Student: The target is a Tat pathway signal sequence domain protein from Streptomyces.

Its sequence is: MPSRLSRYRRSTLALTAALATLPALSGTATADEPVDLDVAHVRAAAKVAADGTLLATRNVDSSYRAYQGAYCVKISDPRIDLSNAVITATATKIYARMLSATGEPTQDCGYATDTVTVHTIYENAVLHDAPFTVAVL

The starting minibinder, 89 residues long, is: MEYQIRIIYKTPAEARAEAAEEDALERRLRRAGAPNLEVSGGGMHASKNEAFVVAFTPDLEEAEVVKRVMEKRPDVAYVEVKEVPKRNQ

Predicted starting complex, target first:
């Protein structure tokens, strides 16, 4: 006899009968604590070694090095429109480098629409291997 | 079009070791019958223990040579061959 998995219902606990001792009359906007940014979730992310090895992942199926300084990172989530997603990439070594990351289909990654292409670029526009992180916001 | 070859190793450490020696692997496979082969580097599927070295050749017969040769190695789990659009490089 199959049965459904029971789930705890979350219940709202806080009854706030607190008096409005706040300065409600004038909307003082100067005593604010910084807001929490909603940055706990990116839609996909990877940490990739210089040789293309996938070191850490969220919603990423695989990564590989297609050739020196060129990497293909396949995203697991088909709901993401990579061509219109905001994508960021950063080198994980301490030296300055240029990175290019795109969700557009590229020849280097077989024109796959589920794949982020990352290039790691050194001086004189030369592609050179580098480890990186990439995130799809 | 070209052929992408993924050589899946039994452990990630073995794949990384081979990727660190990719030029030597390329030379050996070129001499074994895949003269246009390019060994491109490492890769990993998200699943555990599916680390690989990736290579490319324009010639299916060369891809079959690579598959046959590498499948005999005790450190290789299996080899995948897939036809793909040619890389830009």
């Amino acid at each position: 006899m199959p049965s459904r998995l029971s789930r705890y219902r979350r219940s709202t606990l806080a009854l706030t009968a607190a008096l409005a001792t706040l300065p409600a009359l004038s909307g003082t906007a100067t005593a604010d604590e910084p807001v929490d940014l909603d940055v706990a979730h990116v839609r996909a992310a990877a940490k990739v070694a210089a040789d293309g090895t996938l070191l850490a992942t969220r919603n990423v199926d695989s990564s590989y090095r297609a050739y020196q300084g060129a990497y293909c990172v396949k995203i697991s989530d088909p709901r993401i429109d990579l061509s219109n997603a905001v994508i960021t990439a950063t080198a994980t070594k301490i030296y300055a480098r240029m990175l290019s990351a795109t969700g557009e289909p590229t020849q280097d990654c077989g024109y796959a629409t589920d794949t982020v292409t990352v290039h790691t670029i050194y001086e004189n526009a030369v592609l050179h291997d580098a480890p990186f992180t990439v995130a799809v916001l | 079009m070209e052929y992408q070859i993924r050589i899946i190793y039994k452990t990630p450490a073995e794949a990384r070791a081979e990727a660190a020696e990719e030029d030597a692997l390329e030379r050996r496979l070129r001499r074994a019958g895949a003269p246009n082969l390019e060994v491109s580097g490492g890769g990993m599927h998200a699943s555990k223990n599916e680390a690989f070295v990736v290579a490319f050749t324009p010639d299916l017969e060369e891809a079959e040579v690579v598959k046959r040769v590498m499948e005999k190695r005790p450190d290789v789990a299996y080899v995948e061959v897939k036809e793909v659009p040619k890389r830009n490089q």

Where does it sit?

Tutor: The binder's second strand pairs with the target strand running from D61 to Y67, near target D51, T53 and L54. Its tail reaches the target loop from Q107 to Y111. Both the structures and the binding effects drawn from them are computed, not measured.

Student: Take the best design so far as the baseline. Is the candidate F52H/V54I an improvement or a regression?

Tutor: A predicted regression. Binder F52 and V54, on the third strand, both rest against target Y64, and the candidate has no reliable pose. A more polar ring or a bulkier neighbour may suit that tyrosine less well.

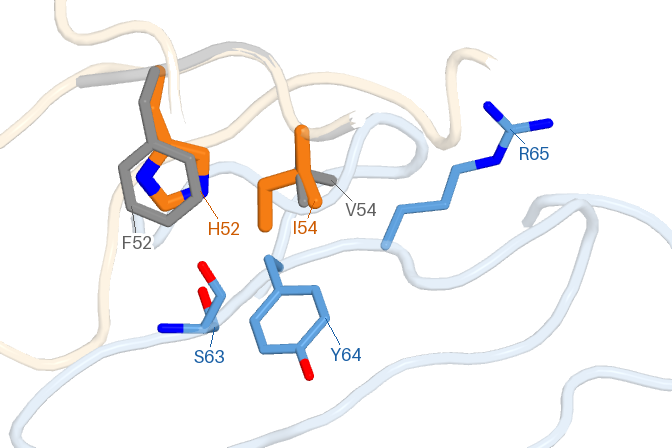
F52H/V54I on the earlier pose, with old side chains gray, new ones orange, and target S63, Y64 and R65 blue. The close-ups each come from a single predicted structure, whose polar contacts are dashed; only those that persist from model to model count as bonds in the text.

Student: True or false: P12V/S40A binds less tightly than the baseline.

Tutor: False; it is predicted to bind more tightly and becomes the baseline. In the binder's first helix, V12 now meets target D32, and R16 gains contact with target T53. On the second strand, A40 gives up serine's hydrogen bond to the target A66 backbone, but still touches A66 and keeps its backbone bond to target R65. Either mutation could be responsible.

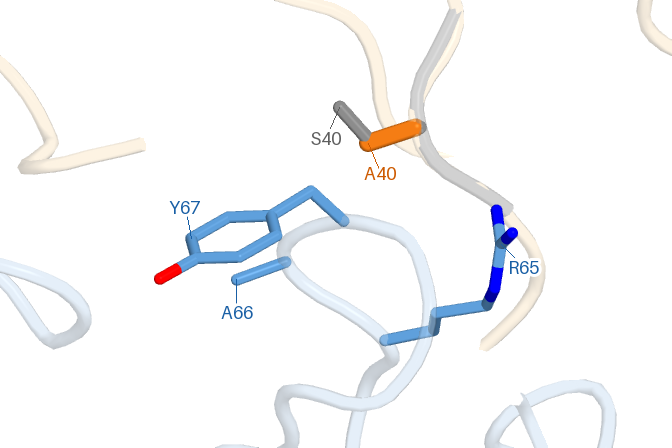
S40A beside target R65, A66 and Y67, with the old binder laid onto the new pose.

Student: Would H45K/N88S be worth keeping?

Tutor: No, predicted binding declines sharply. Binder H45, on the second strand, only grazes target D61 and S62. In the tail, N88 lies against target Q107 and bonds through its backbone to target Y67 and D108. The candidate cannot be placed confidently, so the cause is unclear.

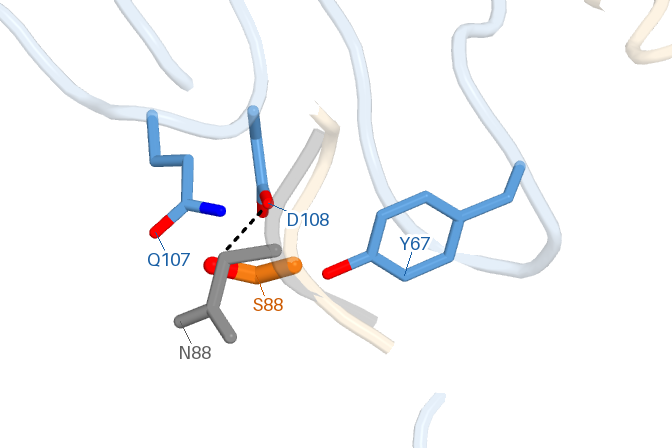
N88S beside target Y67, Q107 and D108.

Student: How does H45K alone look?

Tutor: Poor; modelled binding deteriorates, and no dependable pose emerges. The histidine's faint contact with target D61 and S62 doesn't explain that.

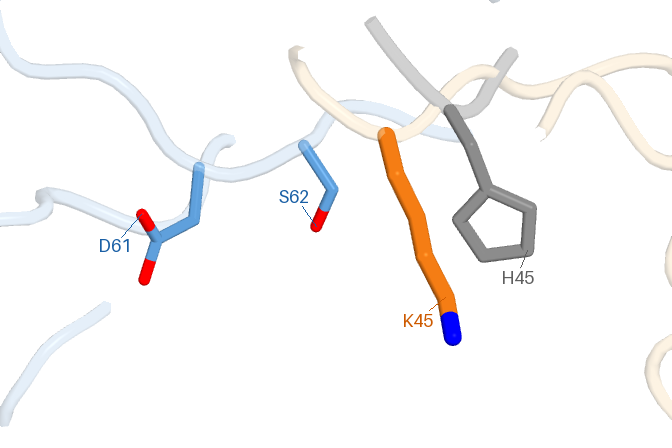
H45K beside target D61 and S62.

Student: Does I8F/A32L make a better or a worse binder?

Tutor: A better one, by prediction, so both carry forward. Neither binder position, in the first strand and first helix respectively, steadily touches the target before or after. Elsewhere, binder H45 settles against target S62, while binder A46 loses its packing against target D61. Larger hydrophobic side chains might adjust the binder's own fold, but the contacts don't establish why it gains.

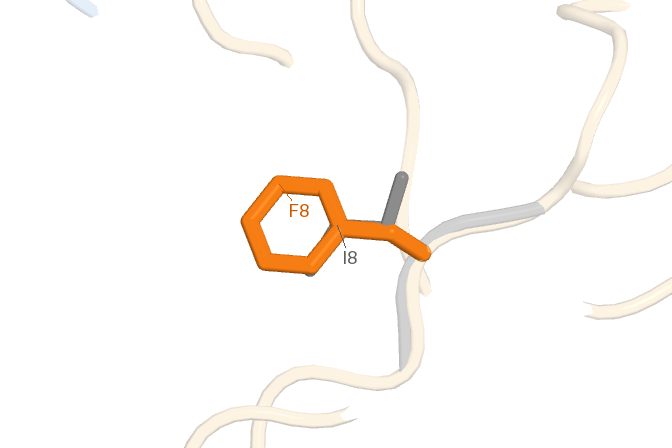
I8F, with the old binder laid onto the new pose and no target residue near enough to draw.

Student: Is D23P/A40Y an improvement or a regression?

Tutor: A large predicted regression, with no trustworthy pose. Binder D23 has no steady target contact, but proline could disrupt its helix. Binder A40 sits against target A66, where tyrosine may be too large.

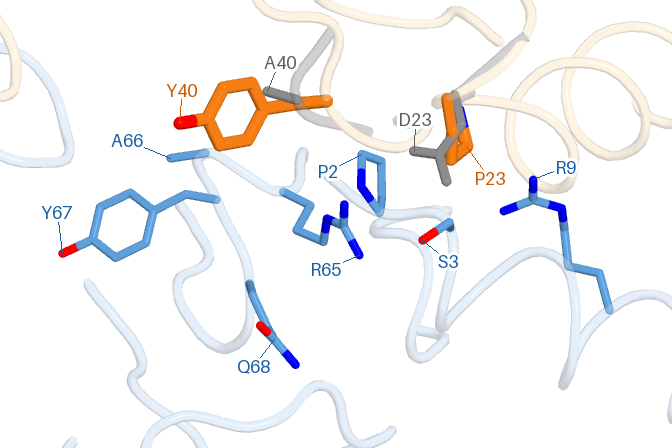
D23P/A40Y on the earlier pose, with target residues including R9, R65, A66 and Y67.

Student: True or false: N88S alone binds less tightly than the baseline.

Tutor: False; it is expected to bind more tightly, and it is kept. Asparagine bonds to target Y67 and D108 through its backbone. Serine reaches both with its side chain and retains the backbone bond to D108, though packing against target Q107 drops away here. Its short hydroxyl seems well placed for these polar partners.

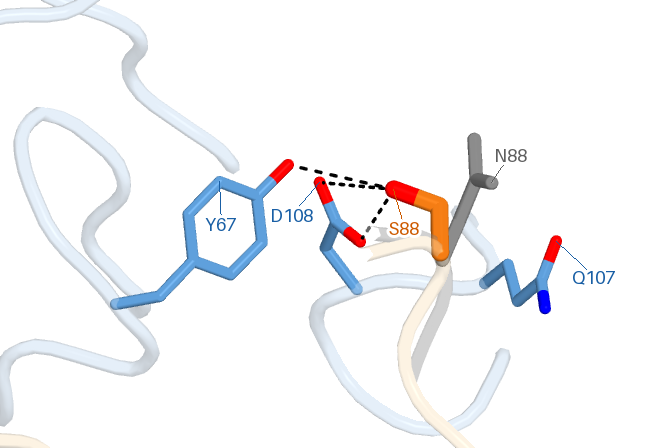
N88S with target Y67, Q107 and D108.

Student: Would V12P/A40S be worth adopting?

Tutor: No, computed binding falls steeply with these starting residues restored. Binder P12 touches target D32, which V12 no longer does steadily in this baseline, and binder S40 adds a hydrogen bond to the target R65 backbone. However, binder R16 loses its salt bridge to target D51, and binder M44 loses contact with target T53. Those losses may outweigh the local gains.

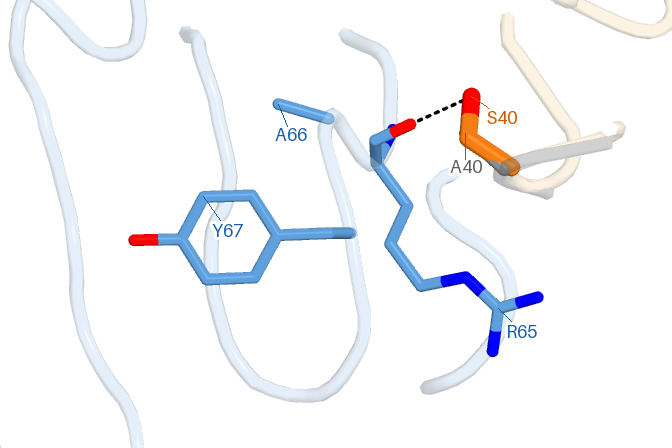
A40S beside target R65, A66 and Y67.

Student: How does R6V/F52T look?

Tutor: Very poor in the predictions, with no reliable placement. Binder R6 and F52 reach target Y64 from the first and third strands. Shorter, branched side chains probably cover its ring less well.

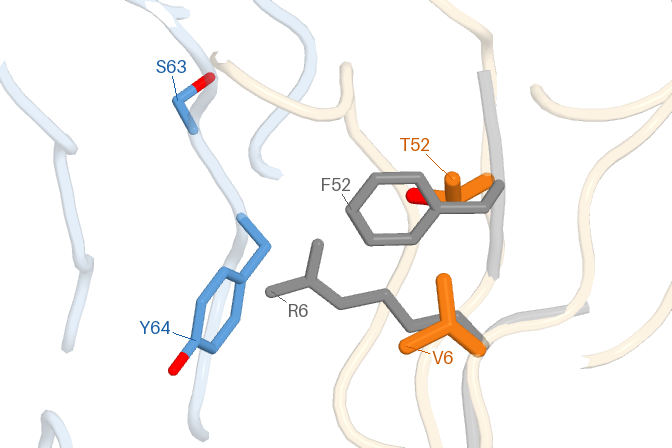
R6V/F52T on the earlier pose, beside target S63 and Y64.

Student: Does M44F/R87K make a better or a worse binder?

Tutor: A far worse one, as modelled, without a convincing pose. Binder M44 nestles against target T53 and L54 while pairing backbones with target S63. Binder R87 hydrogen-bonds to the target A66 backbone and, through its own backbone, to target Q107. A rigid ring may fit less well than flexible methionine, or lysine may miss arginine's bond.

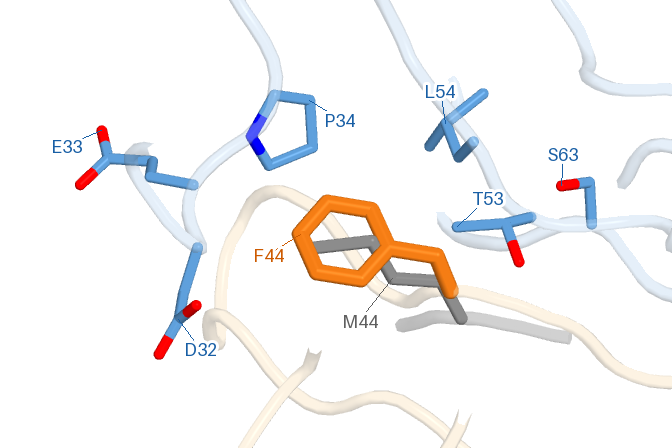
M44F on the earlier pose, near target P34, T53, L54 and S63.

Student: Is G42K an improvement or a regression?

Tutor: A large computed regression. Binder G42, in the second strand, forms backbone hydrogen bonds with target D51 and R65, whereas lysine yields no credible pose. Such a close approach probably leaves little room for a side chain, even one that complements D51's charge.

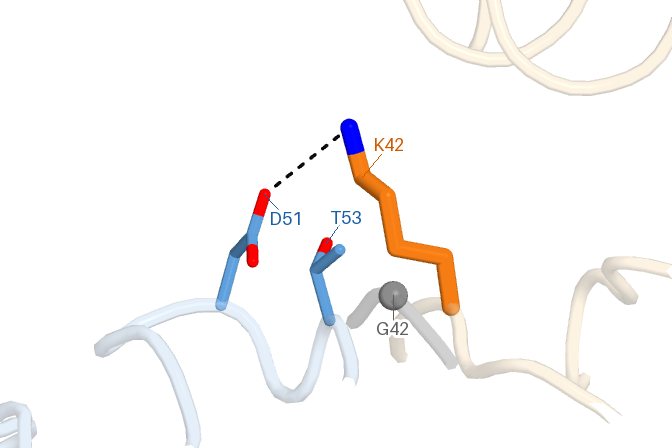
G42K beside target D51 and T53.

Student: True or false: G42N/R87K binds less tightly than the baseline.

Tutor: True, predicted binding is much weaker, and the pose is uncertain. Even asparagine may crowd the backbone pairing with target D51 and R65, though losing binder R87's bond to target A66 could also contribute.

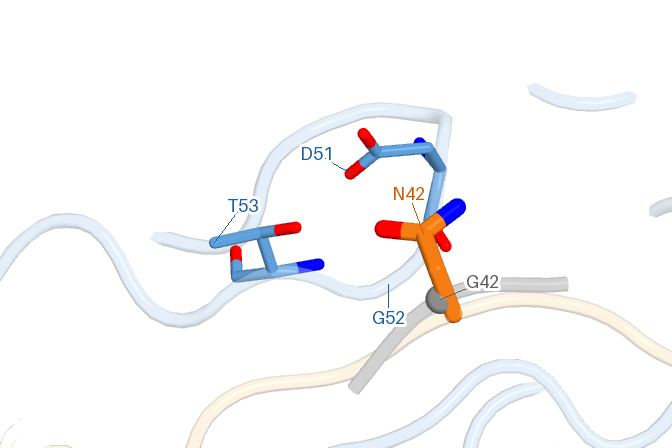
G42N on the earlier pose, beside target D51, G52 and T53.

Student: Would G42Q/S88Y be worth keeping?

Tutor: No, expected binding drops greatly, with no secure pose. Glutamine adds bulk where binder G42 approaches target D51, and tyrosine is unlikely to put its hydroxyl where binder S88 bonds to target Y67 and D108.

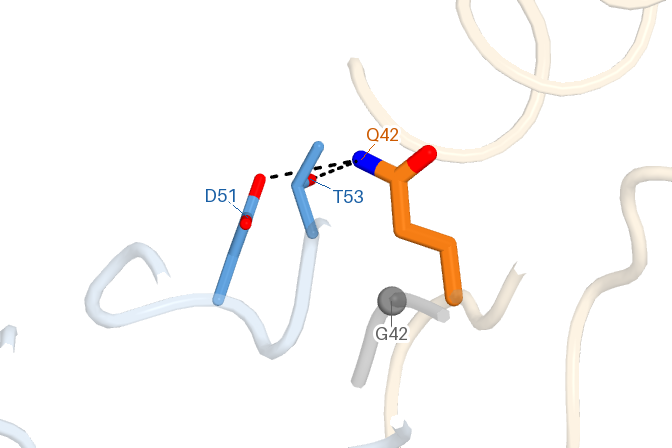
G42Q beside target D51 and T53.

Student: How does M44R/Q89V look?

Tutor: Poor; modelled binding deteriorates badly, leaving the placement unresolved. Arginine brings charge where binder M44 offers a nonpolar surface to target T53 and L54. Valine might also disturb the contact between the binder's terminal Q89 and target Y67.

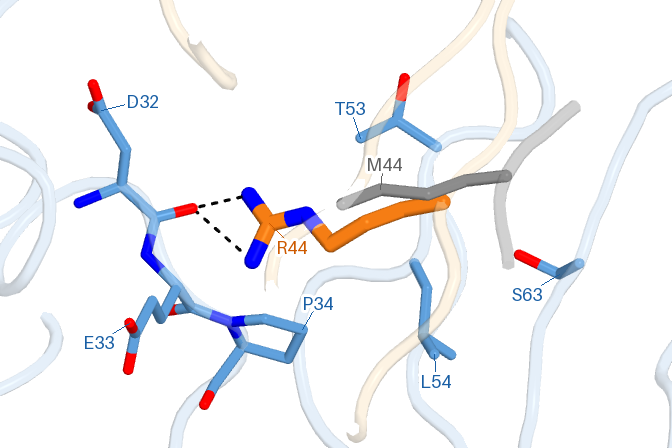
M44R near target P34, T53, L54 and S63.

Student: Does V54T/P85I make a better or a worse binder?

Tutor: A much worse one, by prediction, with no dependable pose. Threonine adds polarity where binder V54 meets target Y64. Binder P85 lies against target G110 and Y111, and removing its ring may loosen the tail.

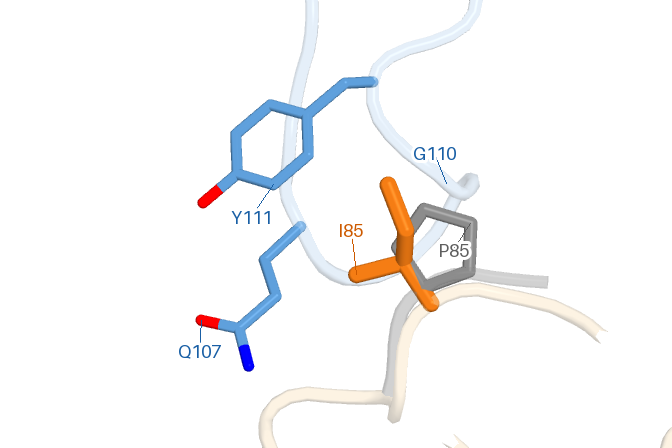
P85I beside target Q107, G110 and Y111.

Student: Is A40S/A46R an improvement or a regression?

Tutor: A predicted regression. In the loop after the binder's second strand, R46 keeps the backbone bond to target D61, touches target T57, V60 and D61, and adds a salt bridge to target D36. Binder S40 regains its bond to the target A66 backbone. These added contacts don't explain the decline, although serine at 40 is also on the losing side of the earlier comparisons.

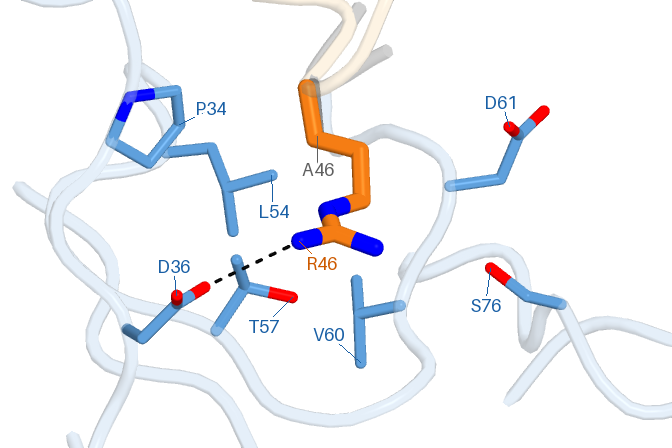
A46R near target D36, T57, V60 and D61.

Student: True or false: E14A/H45K binds less tightly than the baseline.

Tutor: False; computed binding is tighter, and both are kept. Binder position 14, in the first helix, has no steady target contact either way, and K45 rests against target S62 as histidine does. Binder A46 regains packing against target D61, while binder R6 leaves target Y64. Since H45K alone hurts an earlier baseline, the gain may come from E14A or depend on the surrounding mutations.

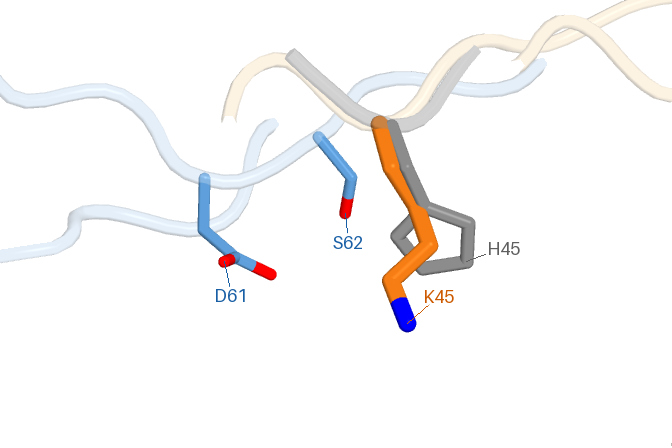
H45K with target D61 and S62.

Student: Would N49P/R87D be worth adopting?

Tutor: No, predicted binding declines severely, with no reliable pose. Binder N49 only brushes target D32 and E33, but proline could distort the third strand. Aspartate may be unable to replace binder R87's bond to the target A66 backbone, and it brings negative charge near target D108.

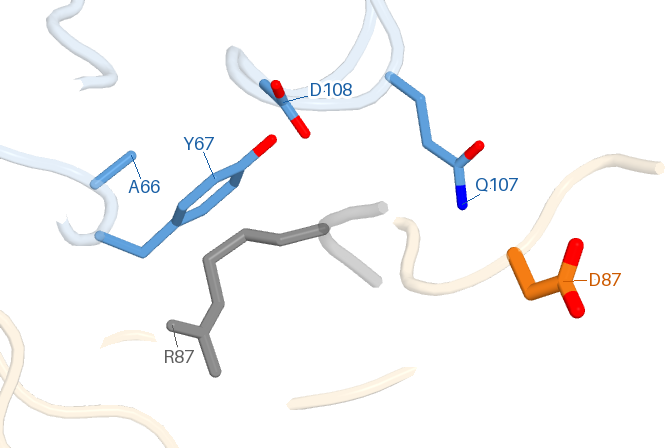
R87D on the earlier pose, beside target A66, Y67, Q107 and D108.

Student: Which design is best overall?

Tutor: The one carrying I8F/P12V/E14A/A32L/S40A/H45K/N88S. It is predicted to bind far better than the start, with a confidently modelled interface.

Its sequence is: MEYQIRIFYKTVAAARAEAAEEDALERRLRRLGAPNLEVAGGGMKASKNEAFVVAFTPDLEEAEVVKRVMEKRPDVAYVEVKEVPKRSQ

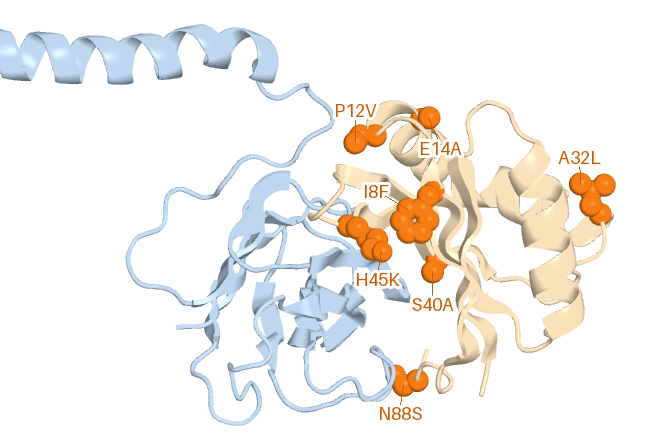
The final complex, with the target pale blue, the binder pale orange, and side chains that differ from the start as orange spheres.

Student: What does this target want from a binder?

Tutor: The predictions favor close backbone pairing with target D61, S63 and R65. That means alanine at binder position 40, glycine at 42, and flexible, nonpolar M44 against target P34, T53 and L54. Around target Y64, they favor the binder's aromatic F52 and nonpolar V54, with Q4 supplying a hydrogen bond. From the binder's helix, R16 and E22 form salt bridges with target D51 and R65 respectively.

In the binder's tail, they favor P85 against target G110 and Y111, R87 reaching the target A66 backbone, and a small hydroxyl at 88 for target Y67 and D108.

They disfavor bulk at binder position 42. From paired mutations, and so less certainly, they also disfavor bulk at 40 or 88, a ring or charge at 44, polar replacements at 52 and 54, replacing R87, and proline at 23 or 49. Extra contacts alone don't ensure better predicted binding, and positions away from the interface can matter too.